# Minibinder mutations against a CMP/dCMP-type deaminase domain-containing protein

Target sequence: MFYGAFILKKSDLSLVITEMNNKLECPLWHGEVNCIRRFYELPKETRPNTKDCIFFSSHEPCSLCLSAITWSGFDNFYYLFGHEDTRDSFEMPHDLKIMKEVFNCEPGSYNKKNFYWKCYSLKDMIKNCIEDENERKEIQERINKISKKYEEMFQIMKNYDSFKFSYL

Starting minibinder, 83 residues: MLNNKDKKKLIIRALEAFEKLANYEIYKLAQYITQKILEKFPDNEKINELIEEFMEEYSEEKPSDFDVDIFIKFLEEVEEILQ

Backbone model:
Amino acid sequence: MFYGAFILKKSDLSLVITEMNNKLECPLWHGEVNCIRRFYELPKETRPNTKDCIFFSSHEPCSLCLSAITWSGFDNFYYLFGHEDTRDSFEMPHDLKIMKEVFNCEPGSYNKKNFYWKCYSLKDMIKNCIEDENERKEIQERINKISKKYEEMFQIMKNYDSFKFSYL
Amino acid sequence: MLNNKDKKKLIIRALEAFEKLANYEIYKLAQYITQKILEKFPDNEKINELIEEFMEEYSEEKPSDFDVDIFIKFLEEVEEILQ
């Protein structure tokens, strides 16, 4: 599974940190959680306040990651690929089951605007804010290239067992 | 609330960062798979040389330069040697 996140400063949009999931090391290291973990490993003198940052996730966060973003104090975040775009159906059913069994909540959507933060779909922003058709097409082509890279990573991992070969 | 000019700026900047994130993830995948190949075939001299050449061009400091098509071709070459 290939999920990642990055953090920009609000003031100049400079990159603070980028990271991806690492479930081989710890099942909690989702891209968002691992990114936040690495963010707090930065020296305090160079680490911006989360209220001065913008959080970005490659894929729409699950309940674990939503909580991590909330506890960290980020007041806004964006995602590129929504739940409708995800190819890993195991993560979505698992999260829905946690909501039902652990929290006794009916599974469903979360509040995109709430007391703690506002959440935005980057694709929705593109539709609503980019009026020029040629600009939208150019942006969509860049998104398509990113999506293709994730598809290729998925195919590489899916075929990984064939590279282990029969004699081991 | 951002105006449309600032939203466009944010969108473009975010796409640049997402492109680099995807390349970073591809590099980490390549690092993982090559380590597993070396673990399985530690005495195969051709495999060791191929992996060394492939990984020499890349480093953790420059993961955004990683090309997935080159990695796929590399895996195809590994498979041919193991046939």

The binder's helix 1 lies along a largely hydrophobic target surface, formed by strand residues such as F6 and F56 and helical residues from L122 to Y160. Charged target residues, including E135, R142 and K149, line the site, and binder helix 3 meets it around I156 and F163.

All structures and effects on binding described here are computed, and none has been tested experimentally. Each mutant is built on and compared with the working design, the best one up to that point.

## A14Y/Y24F

With these two helix 1 mutations, predicted affinity decreases. Binder A14 touches only target F56, whereas tyrosine also reaches F6, L80 and L122 and hydrogen-bonds to the target backbone. Neighbouring binder F18 shifts away from target S57 and L122, which suggests crowding. Y24F removes a hydrogen bond to target E19, so either mutation could contribute.

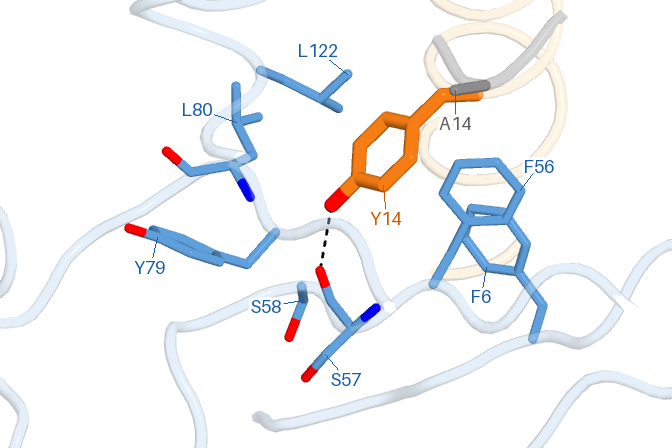
A14Y near target F6, F56, L80 and L122, with the old side chain gray, the new one orange and target residues blue. Here and below, any dashes link polar atoms that lie close in one sampled model; the description keeps to bonds found in a majority of the models.

## L21E

L21E, in helix 1, leaves predicted affinity essentially unchanged. Leucine rests against target G4 and A5. Glutamate trades A5 for target M20 and hydrogen-bonds to T18 and the E19 backbone, which may just offset the cost of shielding a charge from water.

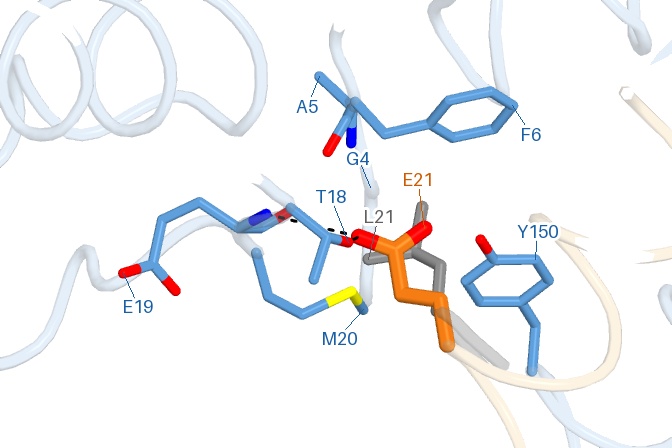
L21E beside target G4, A5, T18, E19 and M20.

## N4W

The modelled interaction is about as strong with N4W. At this end of helix 1, asparagine only grazes target C129 and E131. Tryptophan settles against C129, but probably stays too exposed to add much.

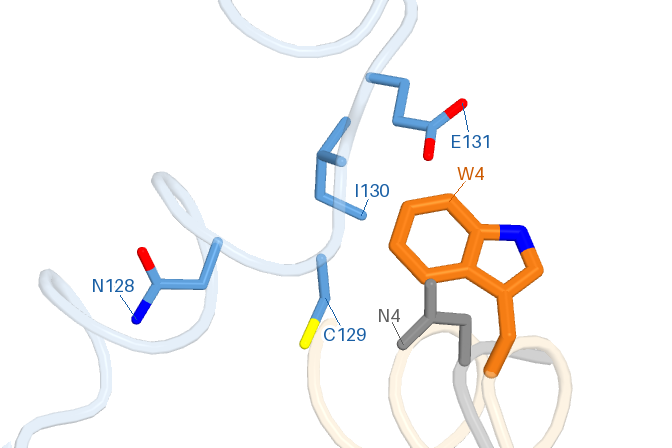
N4W next to target C129 and E131.

## Y24R/I72V

This pair comes out level in the prediction. Binder R24 replaces the tyrosine's hydrogen bond and packing around target E19 and M20 with a salt bridge to E19, apparently an even exchange. In helix 3, binder I72 hardly reaches target I156, and valine touches N159 instead.

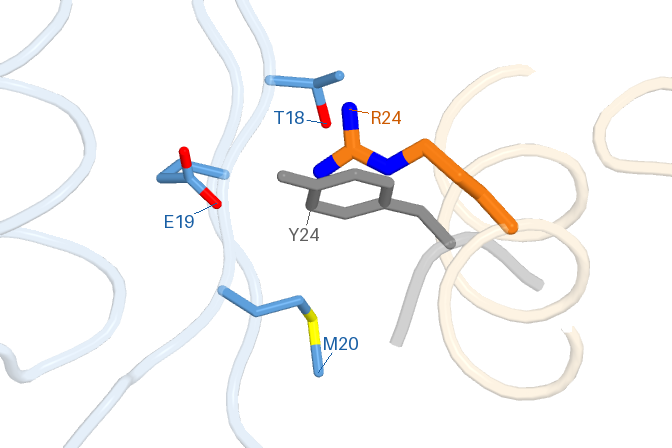
Y24R with target T18, E19 and M20.

## E25V/E79G

Predicted affinity holds steady with E25V/E79G. In helix 1, valine loses the glutamate's hydrogen bond to target Y150, keeps M20 and M153, and adds F2. Shedding a charge among nonpolar groups may compensate for the lost bond. In helix 3, glycine gives up most of the contact with target F163 and F165.

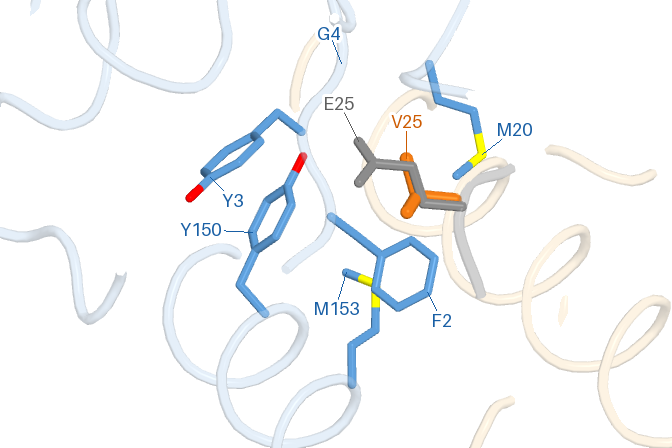
E25V among target F2, M20, Y150 and M153.

## F18W

The modelled interaction gets weaker with F18W. Binder F18, midway along helix 1, sits in a pocket of target F6, F56, S57, S58, L80 and L122. Tryptophan keeps all of these and adds Y79, but binder residues 10, 22 and 24 lose contacts. The larger ring probably disturbs how the helix sits.

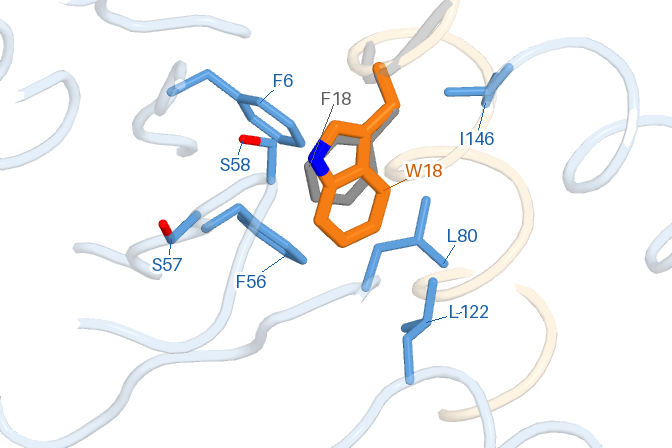
F18W surrounded by target F6, F56, S57, S58, L80 and L122.

## Y24N

Y24N makes little difference to predicted affinity. The short asparagine loses the tyrosine's hold on target E19 and M20 and finds no lasting partner. Since that hold appears dispensable, A14Y is the likelier cause of the drop with A14Y/Y24F.

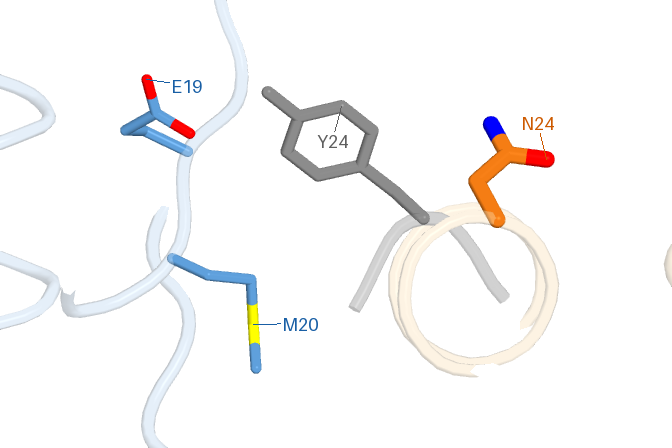
Y24N near target E19 and M20.

## I12R

Predicted affinity increases with I12R, in helix 1. Isoleucine contacts only target I139. Arginine keeps that contact and forms salt bridges with target E135 and E138, although it also approaches the positive R142. A long, charged side chain seems to suit this charged edge better than a purely hydrophobic one. The mutant becomes the working design.

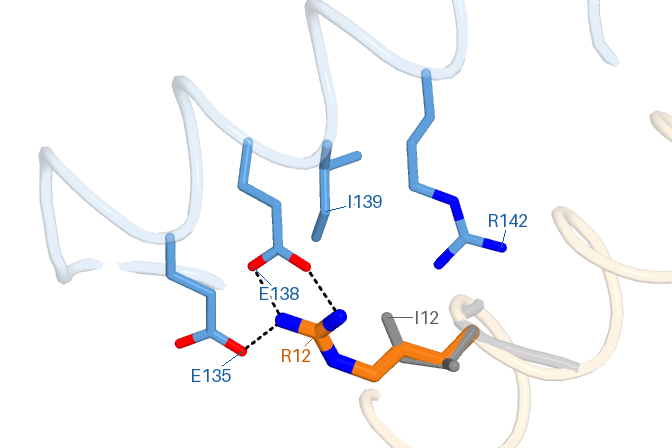
I12R with target E135, E138, I139 and R142.

## A22V/E25Q

These helix 1 mutations come out ahead in the prediction. Like alanine, binder V22 lies against target K149 and Y150. Binder Q25 preserves the glutamate's packing with target M20, Y150 and M153, along with its hydrogen bonds to Y150 and the Y3 backbone.

Unchanged partners leave the gain unexplained. Valine may fit more snugly, or neutral glutamine may be easier to bury than glutamate. Both mutations join I12R in the working design.

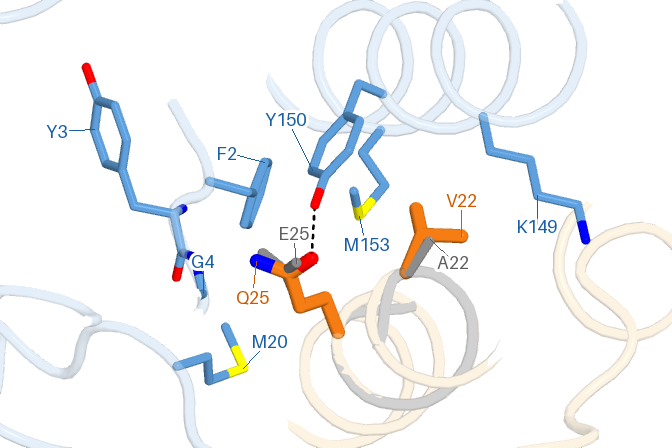
A22V/E25Q against target Y3, M20, K149, Y150 and M153.

## Y24M/E79K

Predicted affinity is much the same with Y24M/E79K. Binder M24 leaves target E19 and M20 for T18, again suggesting a tolerant position. Binder residue 79 touches target F163 with either charge, so that contact probably relies on the side chain's carbon portion.

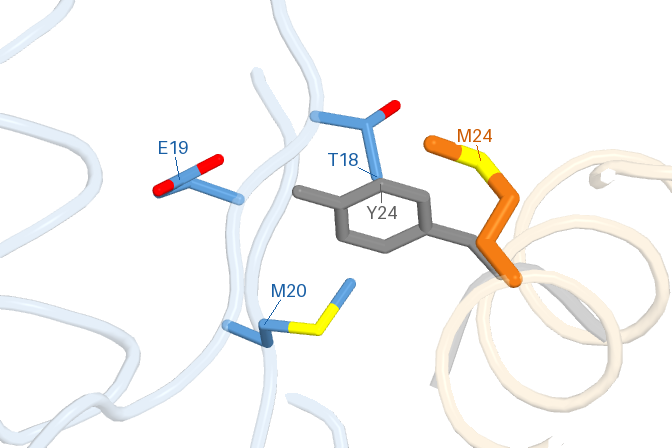
Y24M beside target T18, E19 and M20.

## R12E

Reversing the charge with R12E has no clear effect on predicted affinity. The salt bridges to target E135 and E138 disappear, while target R142 turns from a like-charged neighbour into a salt-bridge partner. This edge evidently offers a match for either charge. R12 stays in the working design.

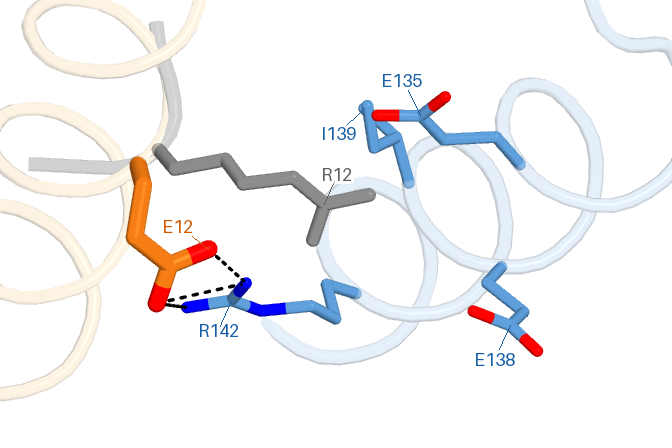
R12E near target E135, E138 and R142.

## Q25W

Predicted affinity is lower with Q25W. Tryptophan lies against target F2, Y3, M20 and Y150, but loses M153 and the glutamine's hydrogen bonds to Y3 and Y150. Valine lacked such bonds without an evident penalty in E25V/E79G, so the ring's bulk may matter too.

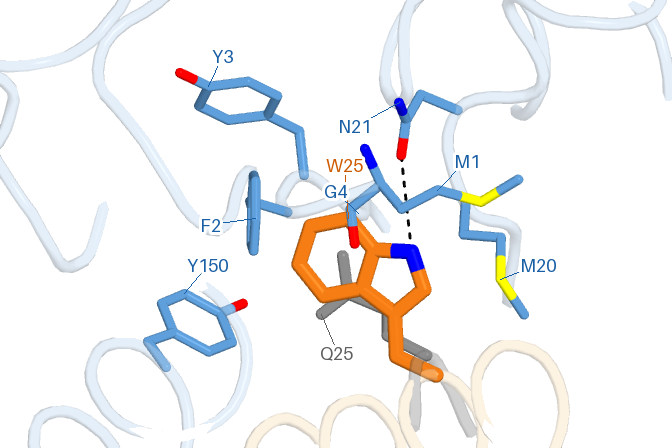
Q25W among target F2, Y3, M20 and Y150.

## L10H/Q25M

This pair in helix 1 comes out behind in the prediction. Binder L10 nestles among target L13, F56, Y78 and M125, and the more polar histidine retains only L13. Binder M25 keeps the glutamine's packing and reaches target F2, but loses its hydrogen bonds. Both changes could be costly, and this mutant cannot separate them.

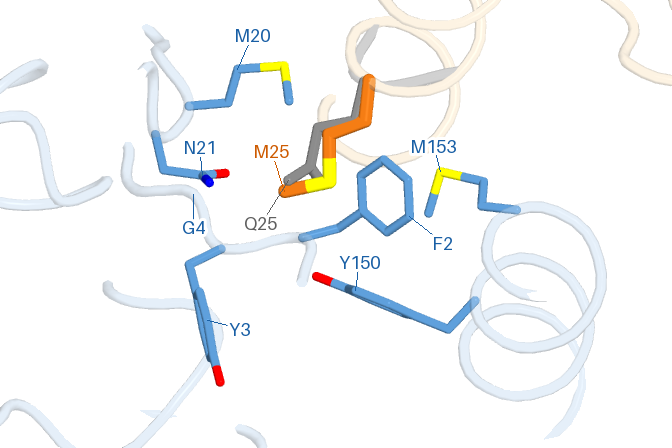
Q25M with target F2, Y3, M20, Y150 and M153.

## L10I/K40R

The modelled interaction is roughly unchanged with L10I/K40R. Binder I10 lets go of target L13 and M125 but, unlike histidine, holds F56 and Y78, suggesting that these aromatic partners matter most. At the end of helix 1, binder R40 loses the lysine's contact with target F165 at no apparent cost.

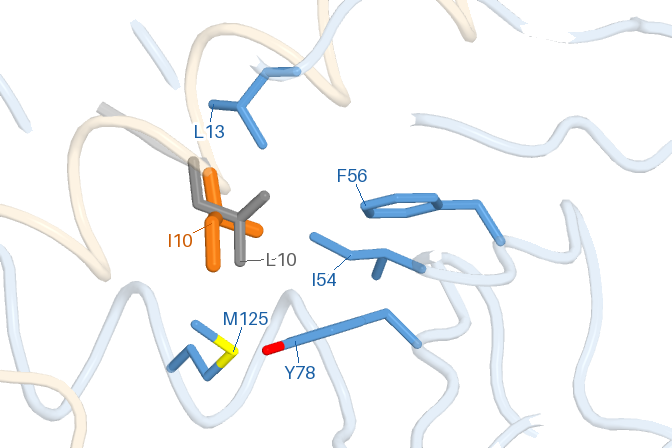
L10I near target L13, F56, Y78 and M125.

## L21Q/V68E

L21Q/V68E neither raises nor lowers predicted affinity appreciably. Binder Q21 keeps the leucine's contact with target G4 and adds hydrogen bonds to T18 and the A5 and E19 backbone, perhaps merely replacing bonds to water. In helix 3, binder V68 only skims target E152. Glutamate there forms a salt bridge with target K149, which repulsion from E152 may cancel.

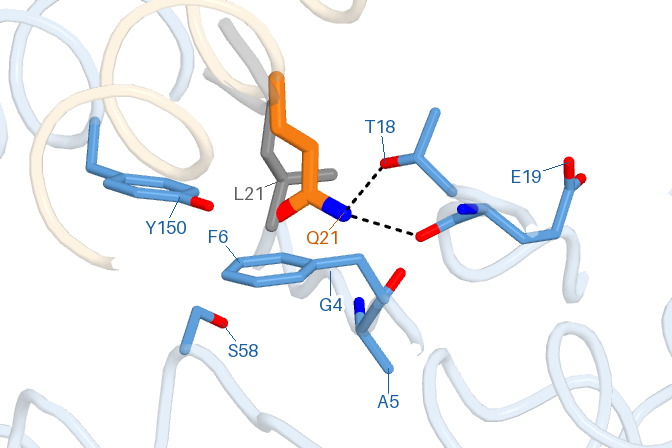
L21Q beside target G4, A5, T18 and E19.

## V22A/K36Q

With V22A/K36Q, predicted affinity stays about the same. Binder A22 keeps target K149 but loses Y150, and binder Q36, late in helix 1, loses the lysine's contact with target Y160. Tolerance of alanine points to E25Q as the main source of the A22V/E25Q gain, although the accompanying K36Q prevents a clean test.

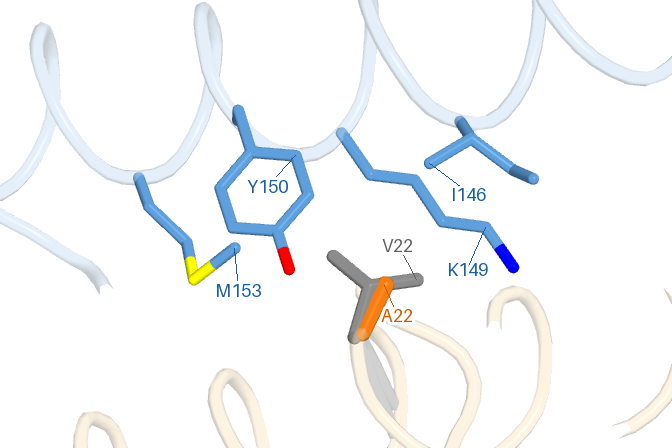
V22A next to target K149 and Y150.

## The best design

The best design overall carries I12R/A22V/E25Q. Its predicted affinity is higher than the starting binder's, and its interface is modelled with confidence.

Final sequence: MLNNKDKKKLIRRALEAFEKLVNYQIYKLAQYITQKILEKFPDNEKINELIEEFMEEYSEEKPSDFDVDIFIKFLEEVEEILQ

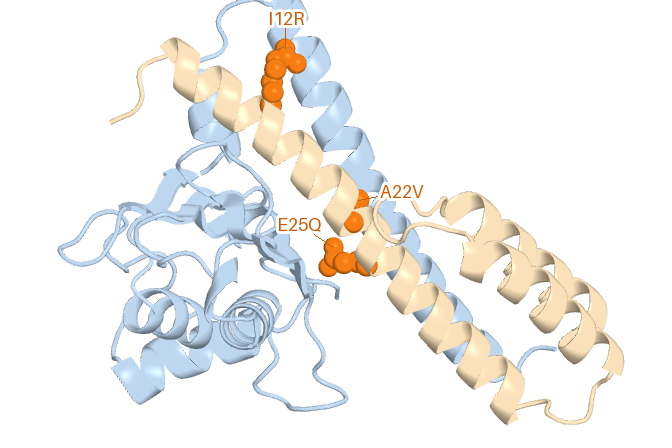
The final complex, with the target pale blue, the binder pale orange and the side chains changed by I12R/A22V/E25Q as orange spheres.

## What this target wants from a binder

The predictions favor a long helix with a closely fitted hydrophobic face. Binder L10, A14 and F18 gather around target F56, supported by binder I11, L15, I26 and L29, which were never varied. Position 10 appears to suit leucine or isoleucine, position 14 a small residue, and position 18 phenylalanine.

At binder position 12, the predictions favor arginine or glutamate, each able to pair with an opposite charge on the target. At position 25 they favor glutamine, a neutral side chain that hydrogen-bonds to target Y3 and Y150, with valine or alanine nearby at position 22. Binder positions 4, 21, 24 and 79 tolerate varied chemistry, without a predicted gain.

The main thing to avoid is extra bulk where the fit is already close. Tryptophan at binder position 18 or 25 lowers predicted affinity. Tyrosine at 14, histidine at 10 and methionine at 25 are also suspect, though each appears only alongside another mutation.